# Reshaping a minibinder against acyl carrier protein

The target was an acyl carrier protein from Bacillaceae: MITKELSLEVVTDTVLNILKEEACLDSINVNDTLKNLDIDSLTFAEVLSNLEDTLDVEIELDDSLFKQSDLSVEDFIDAVYKGINQ

The starting design was a minibinder of 92 residues: SPPPRSAEEVLEDFQRKAHALLKVLRIIAPGEPELVDAAAAAVDRRDPELFLRRHRALMRRLEGNPTEFLPSIRENVEELVRESLEELRAAQ

Modelled complex:
Amino acid sequence: MITKELSLEVVTDTVLNILKEEACLDSINVNDTLKNLDIDSLTFAEVLSNLEDTLDVEIELDDSLFKQSDLSVEDFIDAVYKGINQ
Amino acid sequence: SPPPRSAEEVLEDFQRKAHALLKVLRIIAPGEPELVDAAAAAVDRRDPELFLRRHRALMRRLEGNPTEFLPSIRENVEELVRESLEELRAAQ
Repeated sequence: MITKELSLEVVTDTVLNILKEEACLDSINVNDTLKNLDIDSLTFAEVLSNLEDTLDVEIELDDSLFKQSDLSVEDFIDAVYKGINQ
Repeated sequence: SPPPRSAEEVLEDFQRKAHALLKVLRIIAPGEPELVDAAAAAVDRRDPELFLRRHRALMRRLEGNPTEFLPSIRENVEELVRESLEELRAAQ
């Protein structure tokens, strides 16, 4: 079994680039919430799929993320990073 | 305006988007893997109406669990299926 190890820096940069591309944004503040960036569930699903393809990994996320009403970009990056490396 | 997409292009786009949404559905419905698998099978069969029916069954199972999940997932699945069926009809 081969585990791909990715740094938080690489994950952060990749998430930000994909979010900007999919949400058509010039810049993103990591403290912005996905809701305030107008990221709906289809856009979110496409971001997640693009992340897995770009990083060549499977990302495991808990349903607890979707019980938060104000999930920030920073929170999402941390969840993705944890979901790849654990 | 661009010409209507072929039925093949519509179904390929439907499958891509539906599979992306299924990843989210599997996360938000961890207790219903059989329904999620059934919905995925409908997508693999290129059957948007069956996918919608199975998605609705899944949403009904989640009604008894007072959890917050992405509020737009229900709306986006409905819209994806509606748009796909409209384009398939137009591609005849």

All structures and binding outcomes described here were computed, and none was measured.

In the starting model, binder helix 1 lay across a hydrophobic patch formed by target Leu42, Phe44, Ala45, Leu61 and Phe66. The target's acidic Glu46, Glu52 and Asp63 bordered this patch. Binder helix 4 hydrogen-bonded to target Ser41, and the loop preceding that helix touched target Lys67.

Each mutant carried one or more swaps in the binder and was compared with the parent sequence, meaning the best design up to that point.

## The hydrophobic patch and its acidic rim

The first mutant, V24A, was predicted to be severely damaging. Binder Val24, on helix 1, had nestled against target Phe44, Ala45 and Phe66, and with alanine there the complex could not be modelled reliably. Trimming valine to a methyl group probably left a gap in the middle of the patch.

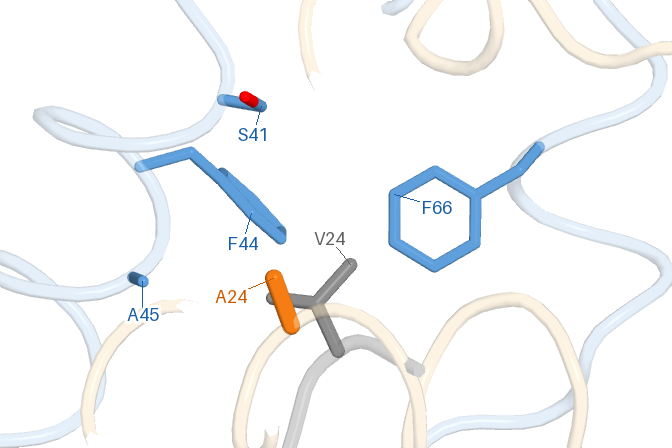
V24A beside target Phe44, Ala45 and Phe66, with the old side chain in gray, the new one in orange and target residues in blue. Here and below, any dashes link polar atoms that lie close in one sampled model; the text goes by what most predictions agree on, which may be fewer bonds.

Pairing I27R with S72T had a strongly negative predicted effect. On binder helix 1, Ile27 had rested against target Leu61, Asp63 and Phe66, while Ser72 on binder helix 4 had hydrogen-bonded to target Ser41. No dependable arrangement emerged for the mutant. Arginine may have brought charge into an oily spot, or threonine's extra methyl may have disturbed the hydrogen bonds.

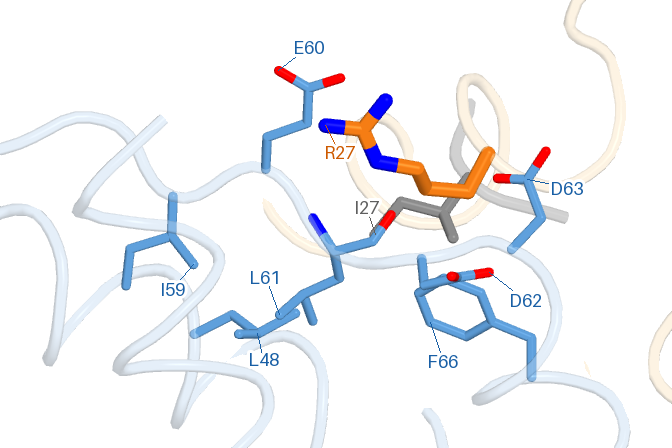
I27R among target Leu48, Leu61, Asp63 and Phe66.

The mutant carrying I27L and N76F was far inferior by the score. Leucine kept binder position 27 hydrophobic but moved its branch point. Phenylalanine replaced Asn76 of binder helix 4, which had hydrogen-bonded to target Ser41 and touched target Leu42. The binder's placement became uncertain, perhaps because an aromatic ring could not supply that bond, although neither swap was tested alone.

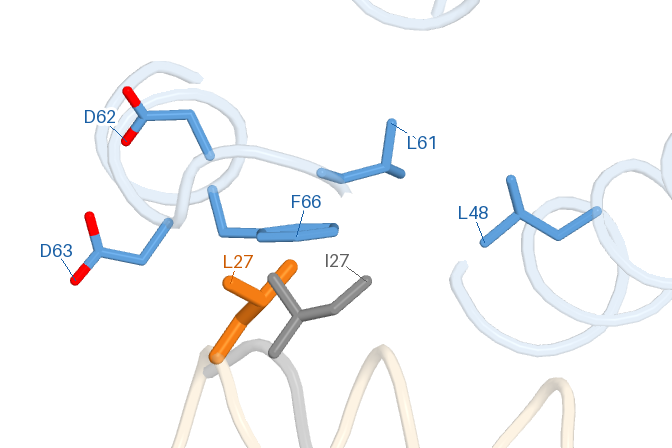
I27L near target Leu48, Leu61, Asp63 and Phe66.

Together, R16I, K17Q, K23L and N76D underperformed badly in silico. On helix 1, binder Arg16 and Lys23 had formed salt bridges with target Glu46 and Glu52, respectively, and binder Lys17 had leaned on target Leu42. The swaps removed three positive charges and added a negative one at binder position 76. That shift plausibly suited an acidic surface poorly, but the model gave no trustworthy contacts to confirm it.

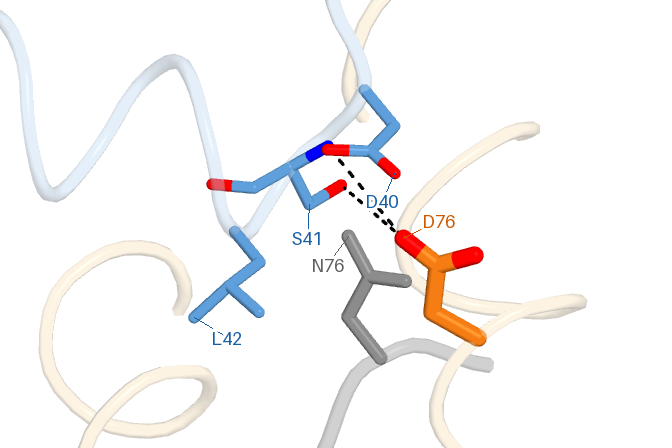
N76D next to target Asp40, Ser41 and Leu42.

For R16Q, A20I, V24A and F69L, the predicted effect was strongly negative. This mutant gave up the charge that paired with target Glu46, enlarged binder Ala20 where helix 1 met target Ala45, and removed the helix 4 ring that lay against target Phe66. It found no convincing docked position. V24A alone had done the same, so little could be learned about the other swaps.

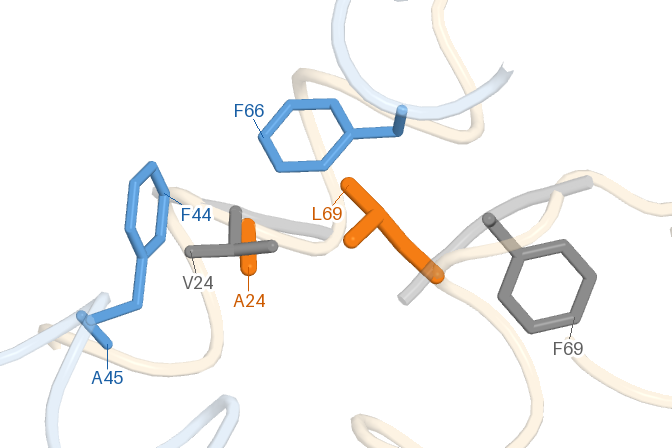
F69L and V24A, laid onto the earlier design's pose, with target Phe44, Ala45 and Phe66.

K23H combined with I27M was predicted to be advantageous. Binder His23 traded lysine's salt bridge to target Glu52 for a hydrogen bond, stayed against that residue and also reached target Leu48. Binder Met27 kept target Leu61 and Phe66 as neighbors and touched Leu48 in place of Asp63.

The flexible, unbranched methionine may have followed the hydrophobic surface better than isoleucine. Covering target Leu48 offered a reasonable explanation for the gain, but both swaps did so and neither could be credited separately. This mutant became the parent sequence.

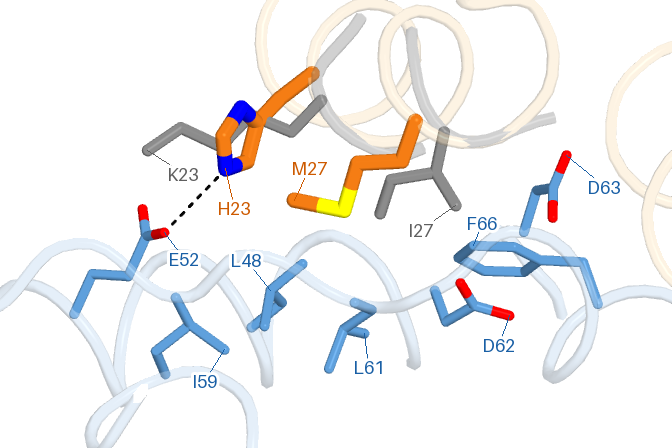
I27M and K23H with target Leu48, Glu52, Leu61, Asp63 and Phe66.

## Around target Phe66 and Ala45

The single swap E68A underperformed the new parent sequence in silico. Binder Glu68, at the start of helix 4, had touched target Ser69. Alanine kept that contact and added a backbone-to-backbone hydrogen bond with target Phe66, while binder Asn76 gained bonds to the backbone of target Ser41 and Leu42. These gains did not explain the decline, though losing a negative charge near target Lys35 may have mattered.

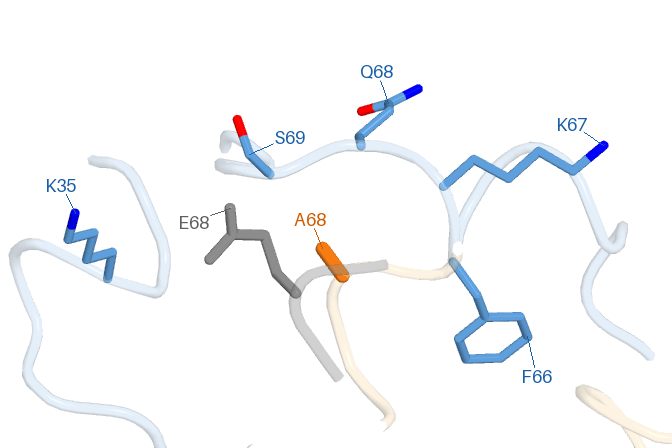
E68A near target Lys35, Phe66 and Ser69.

A mutant with V24F, I28Y, T67Q and S72Y was predicted to be highly damaging. In the parent sequence, binder Val24 and Ile28 on helix 1 and Thr67 in the loop had all touched target Phe66, and binder Ser72 had bonded to target Ser41. Every replacement was larger, and the model could no longer place the binder with confidence. Crowding by the new aromatic rings was a likely cause.

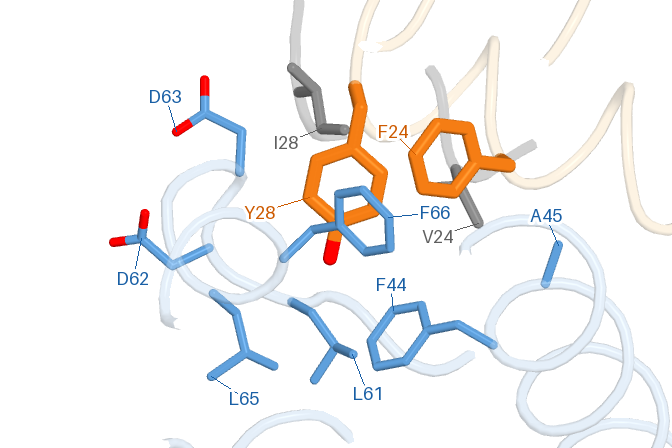
V24F and I28Y with target Phe44, Ala45, Leu61 and Phe66.

By the score, the combination of A20S, L21M, E68D and N76Y was far inferior. On helix 1, binder Ala20 had met target Ala45, and binder Leu21 had met target Leu42. The swaps made the former polar and the latter more flexible, shortened the acid beside target Ser69, and put a bulky ring where asparagine had bonded to target Ser41. Without a reliable complex, the loss could not be traced to any one change.

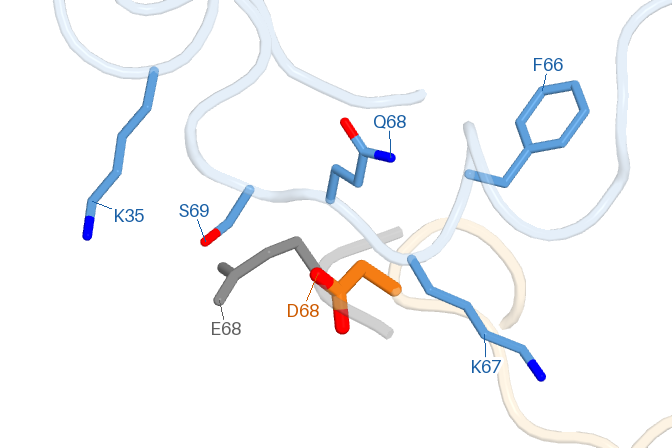
E68D beside target Lys35, Phe66 and Ser69.

K17S with A20E greatly underperformed in silico. Serine lacked the long chain that binder Lys17 had laid against target Leu42, and glutamate introduced a charge where binder Ala20 had faced target Ala45. The binding geometry was left unresolved. An acid so close to the hydrophobic patch and to target Glu46 may have been costly, especially with a nearby positive charge removed.

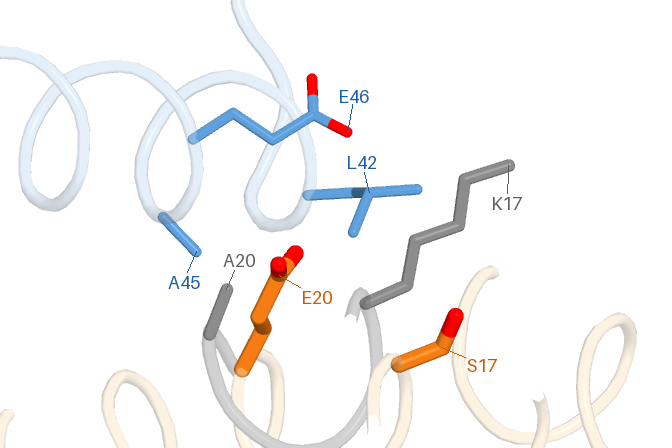
A20E and K17S facing target Leu42, Ala45 and Glu46.

The predicted effect of A20L plus E68R was negative. Binder Leu20 reached target Leu42 as well as Ala45. Binder Arg68 left target Ser69 for Phe66 and Leu71, and formed a backbone hydrogen bond with that phenylalanine. Elsewhere, binder Pro30, Phe69 and Ser72 picked up contacts with target Asp63, Ser41 and Asp40, respectively.

However, binder His23 lost its hold on target Glu52, and binder Val24 parted from target Phe44. The new contacts seemed to come at the expense of more valuable ones along helix 1.

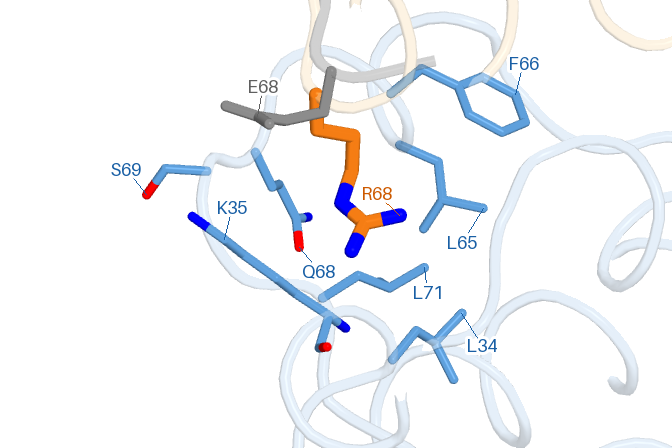
E68R among target Lys35, Phe66, Ser69 and Leu71.

## Target Ser41 and the binder's helix 4

On its own, S72D was far superior by the score. Binder Asp72 preserved serine's hydrogen bonding to the side chain and backbone of target Ser41, and also pressed against that residue. Binder Phe69 gained contact with the same serine, and binder Thr67 exchanged its packing against target Phe66 for a hydrogen bond to that residue's backbone.

The gain came despite the like charge of nearby target Asp40. Target Ser41 sat at the beginning of a helix, where exposed backbone NH groups generally welcome a carboxylate, so stronger hydrogen bonding may have outweighed the repulsion. S72D joined K23H and I27M in the parent sequence.

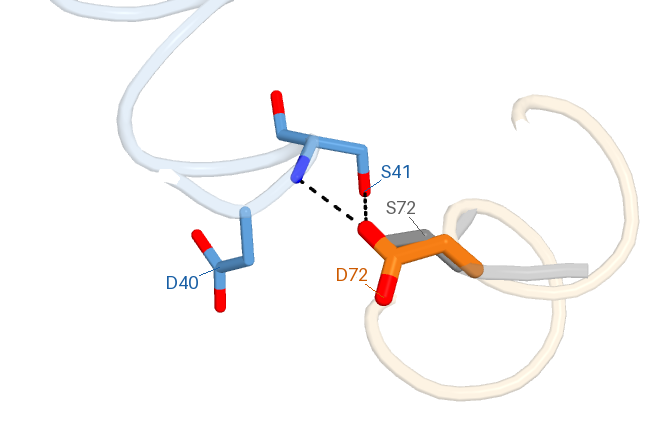
S72D alongside target Asp40 and Ser41.

## The loop, the outer surface and the central patch

Two loop swaps, G64P and T67D, were together predicted to be damaging. Binder position 64 had no lasting contact with the target before or after. Binder Asp67 gave up threonine's hydrogen bond to target Phe66 and formed a salt bridge with target Lys67, but also approached target Asp63. Binder Lys17 and Glu68 gained contacts with target Glu46 and Lys67, respectively. Repulsion between the acids, or a loop stiffened by proline, could have outweighed these additions.

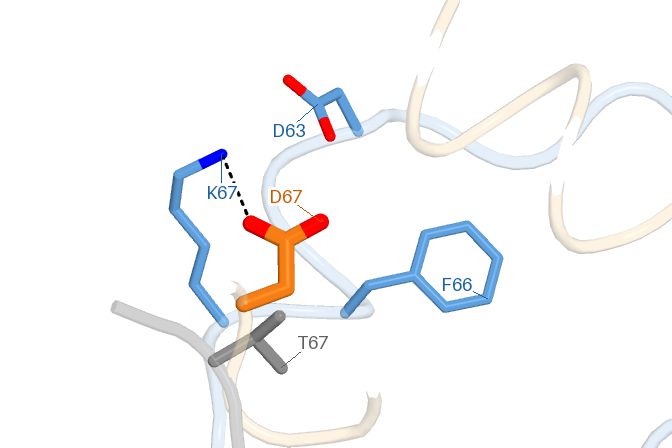
T67D with target Asp63, Phe66 and Lys67.

The mutant bearing P33A, P71D, R74A and E86R outperformed the parent sequence in silico. Position 33 lay on binder helix 2 and the others on helix 4, and none engaged the target steadily in either form. Binder Thr67 lost its hydrogen bond to target Phe66, so the contacts did not account for the improvement. Replacing helical prolines or redistributing surface charge may have helped the binder's own fold. All four swaps were carried forward.

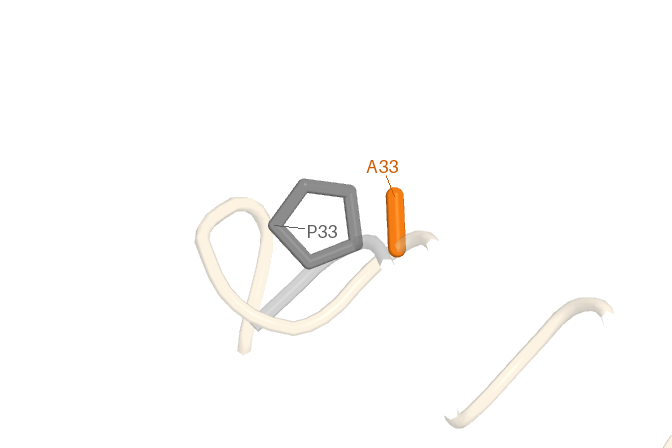
P33A on the binder, with no target residue close enough to be drawn.

V24I together with T67L was inferior by the score. Binder Ile24 touched target Phe44, Ala45 and Phe66, just as valine had. Binder Leu67 settled against target Phe66 and Lys67, which threonine had only grazed. The contacts showed no clear cause. Isoleucine may have overfilled a snug site, or leucine may have suited the loop less well.

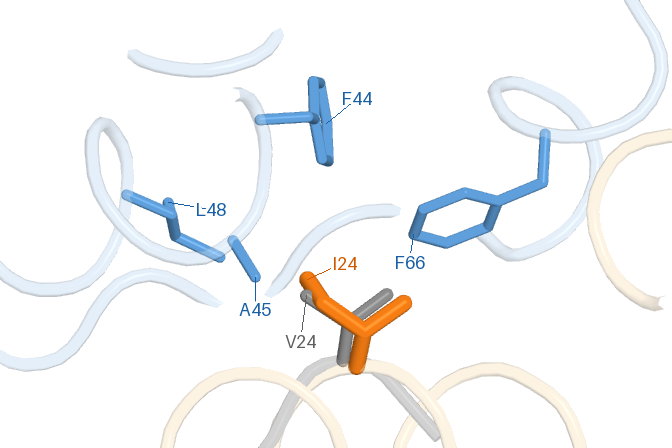
V24I against target Phe44, Ala45, Leu48 and Phe66.

The reversion A74R was predicted to be tolerated, with essentially no change. Neither alanine nor arginine at this helix 4 position made a persistent contact with the target. This suggested that R74A had contributed little to the earlier four-swap gain. The parent sequence kept Ala74.

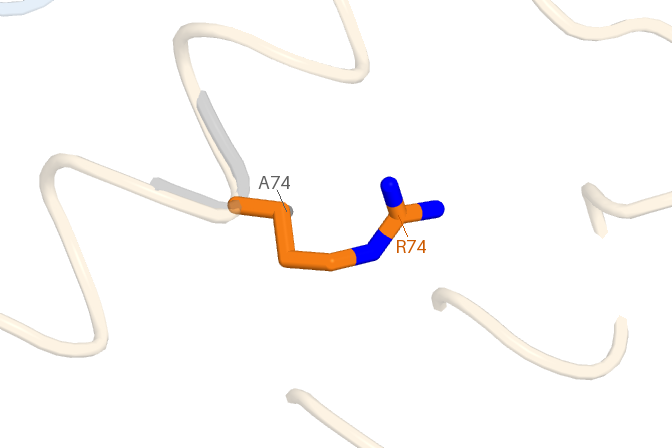
A74R on the binder, with no target residue near enough to be shown.

## The interface as a whole

The best design carried K23H, I27M, P33A, P71D, S72D, R74A and E86R. It was far superior to the start by the score, and its interface was modelled with confidence.

Its sequence was: SPPPRSAEEVLEDFQRKAHALLHVLRMIAPGEAELVDAAAAAVDRRDPELFLRRHRALMRRLEGNPTEFLDDIAENVEELVRESLRELRAAQ

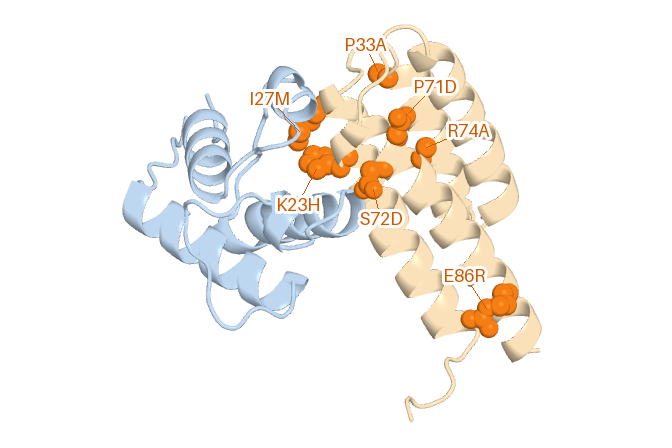
The whole final complex, with the target in pale blue, the binder in pale orange and side chains that differ from the start as orange spheres.

The predictions favored closely fitted hydrophobic side chains on binder helix 1. Val24 covered target Phe44, Ala45 and Phe66, flanked by binder Ala20, Leu21 and Ile28 and supported by Phe69 from helix 4. Binder His23 and Met27 were favored as a pair, extending the packing to target Leu48 while keeping a polar link to target Glu52. At the rim, the best model paired opposite charges: binder Arg16 with target Glu46, and binder Glu68 with target Lys35.

Around target Ser41, the predictions favored compact hydrogen-bonding side chains, above all aspartate at binder position 72, with asparagine retained at 76. They argued most directly against alanine at binder positions 24 and 68. With less certainty, because those swaps came in groups, they also discouraged replacing binder Ala20, stripping positive charge from helix 1, and placing aromatic rings at binder positions 24, 28, 72 or 76.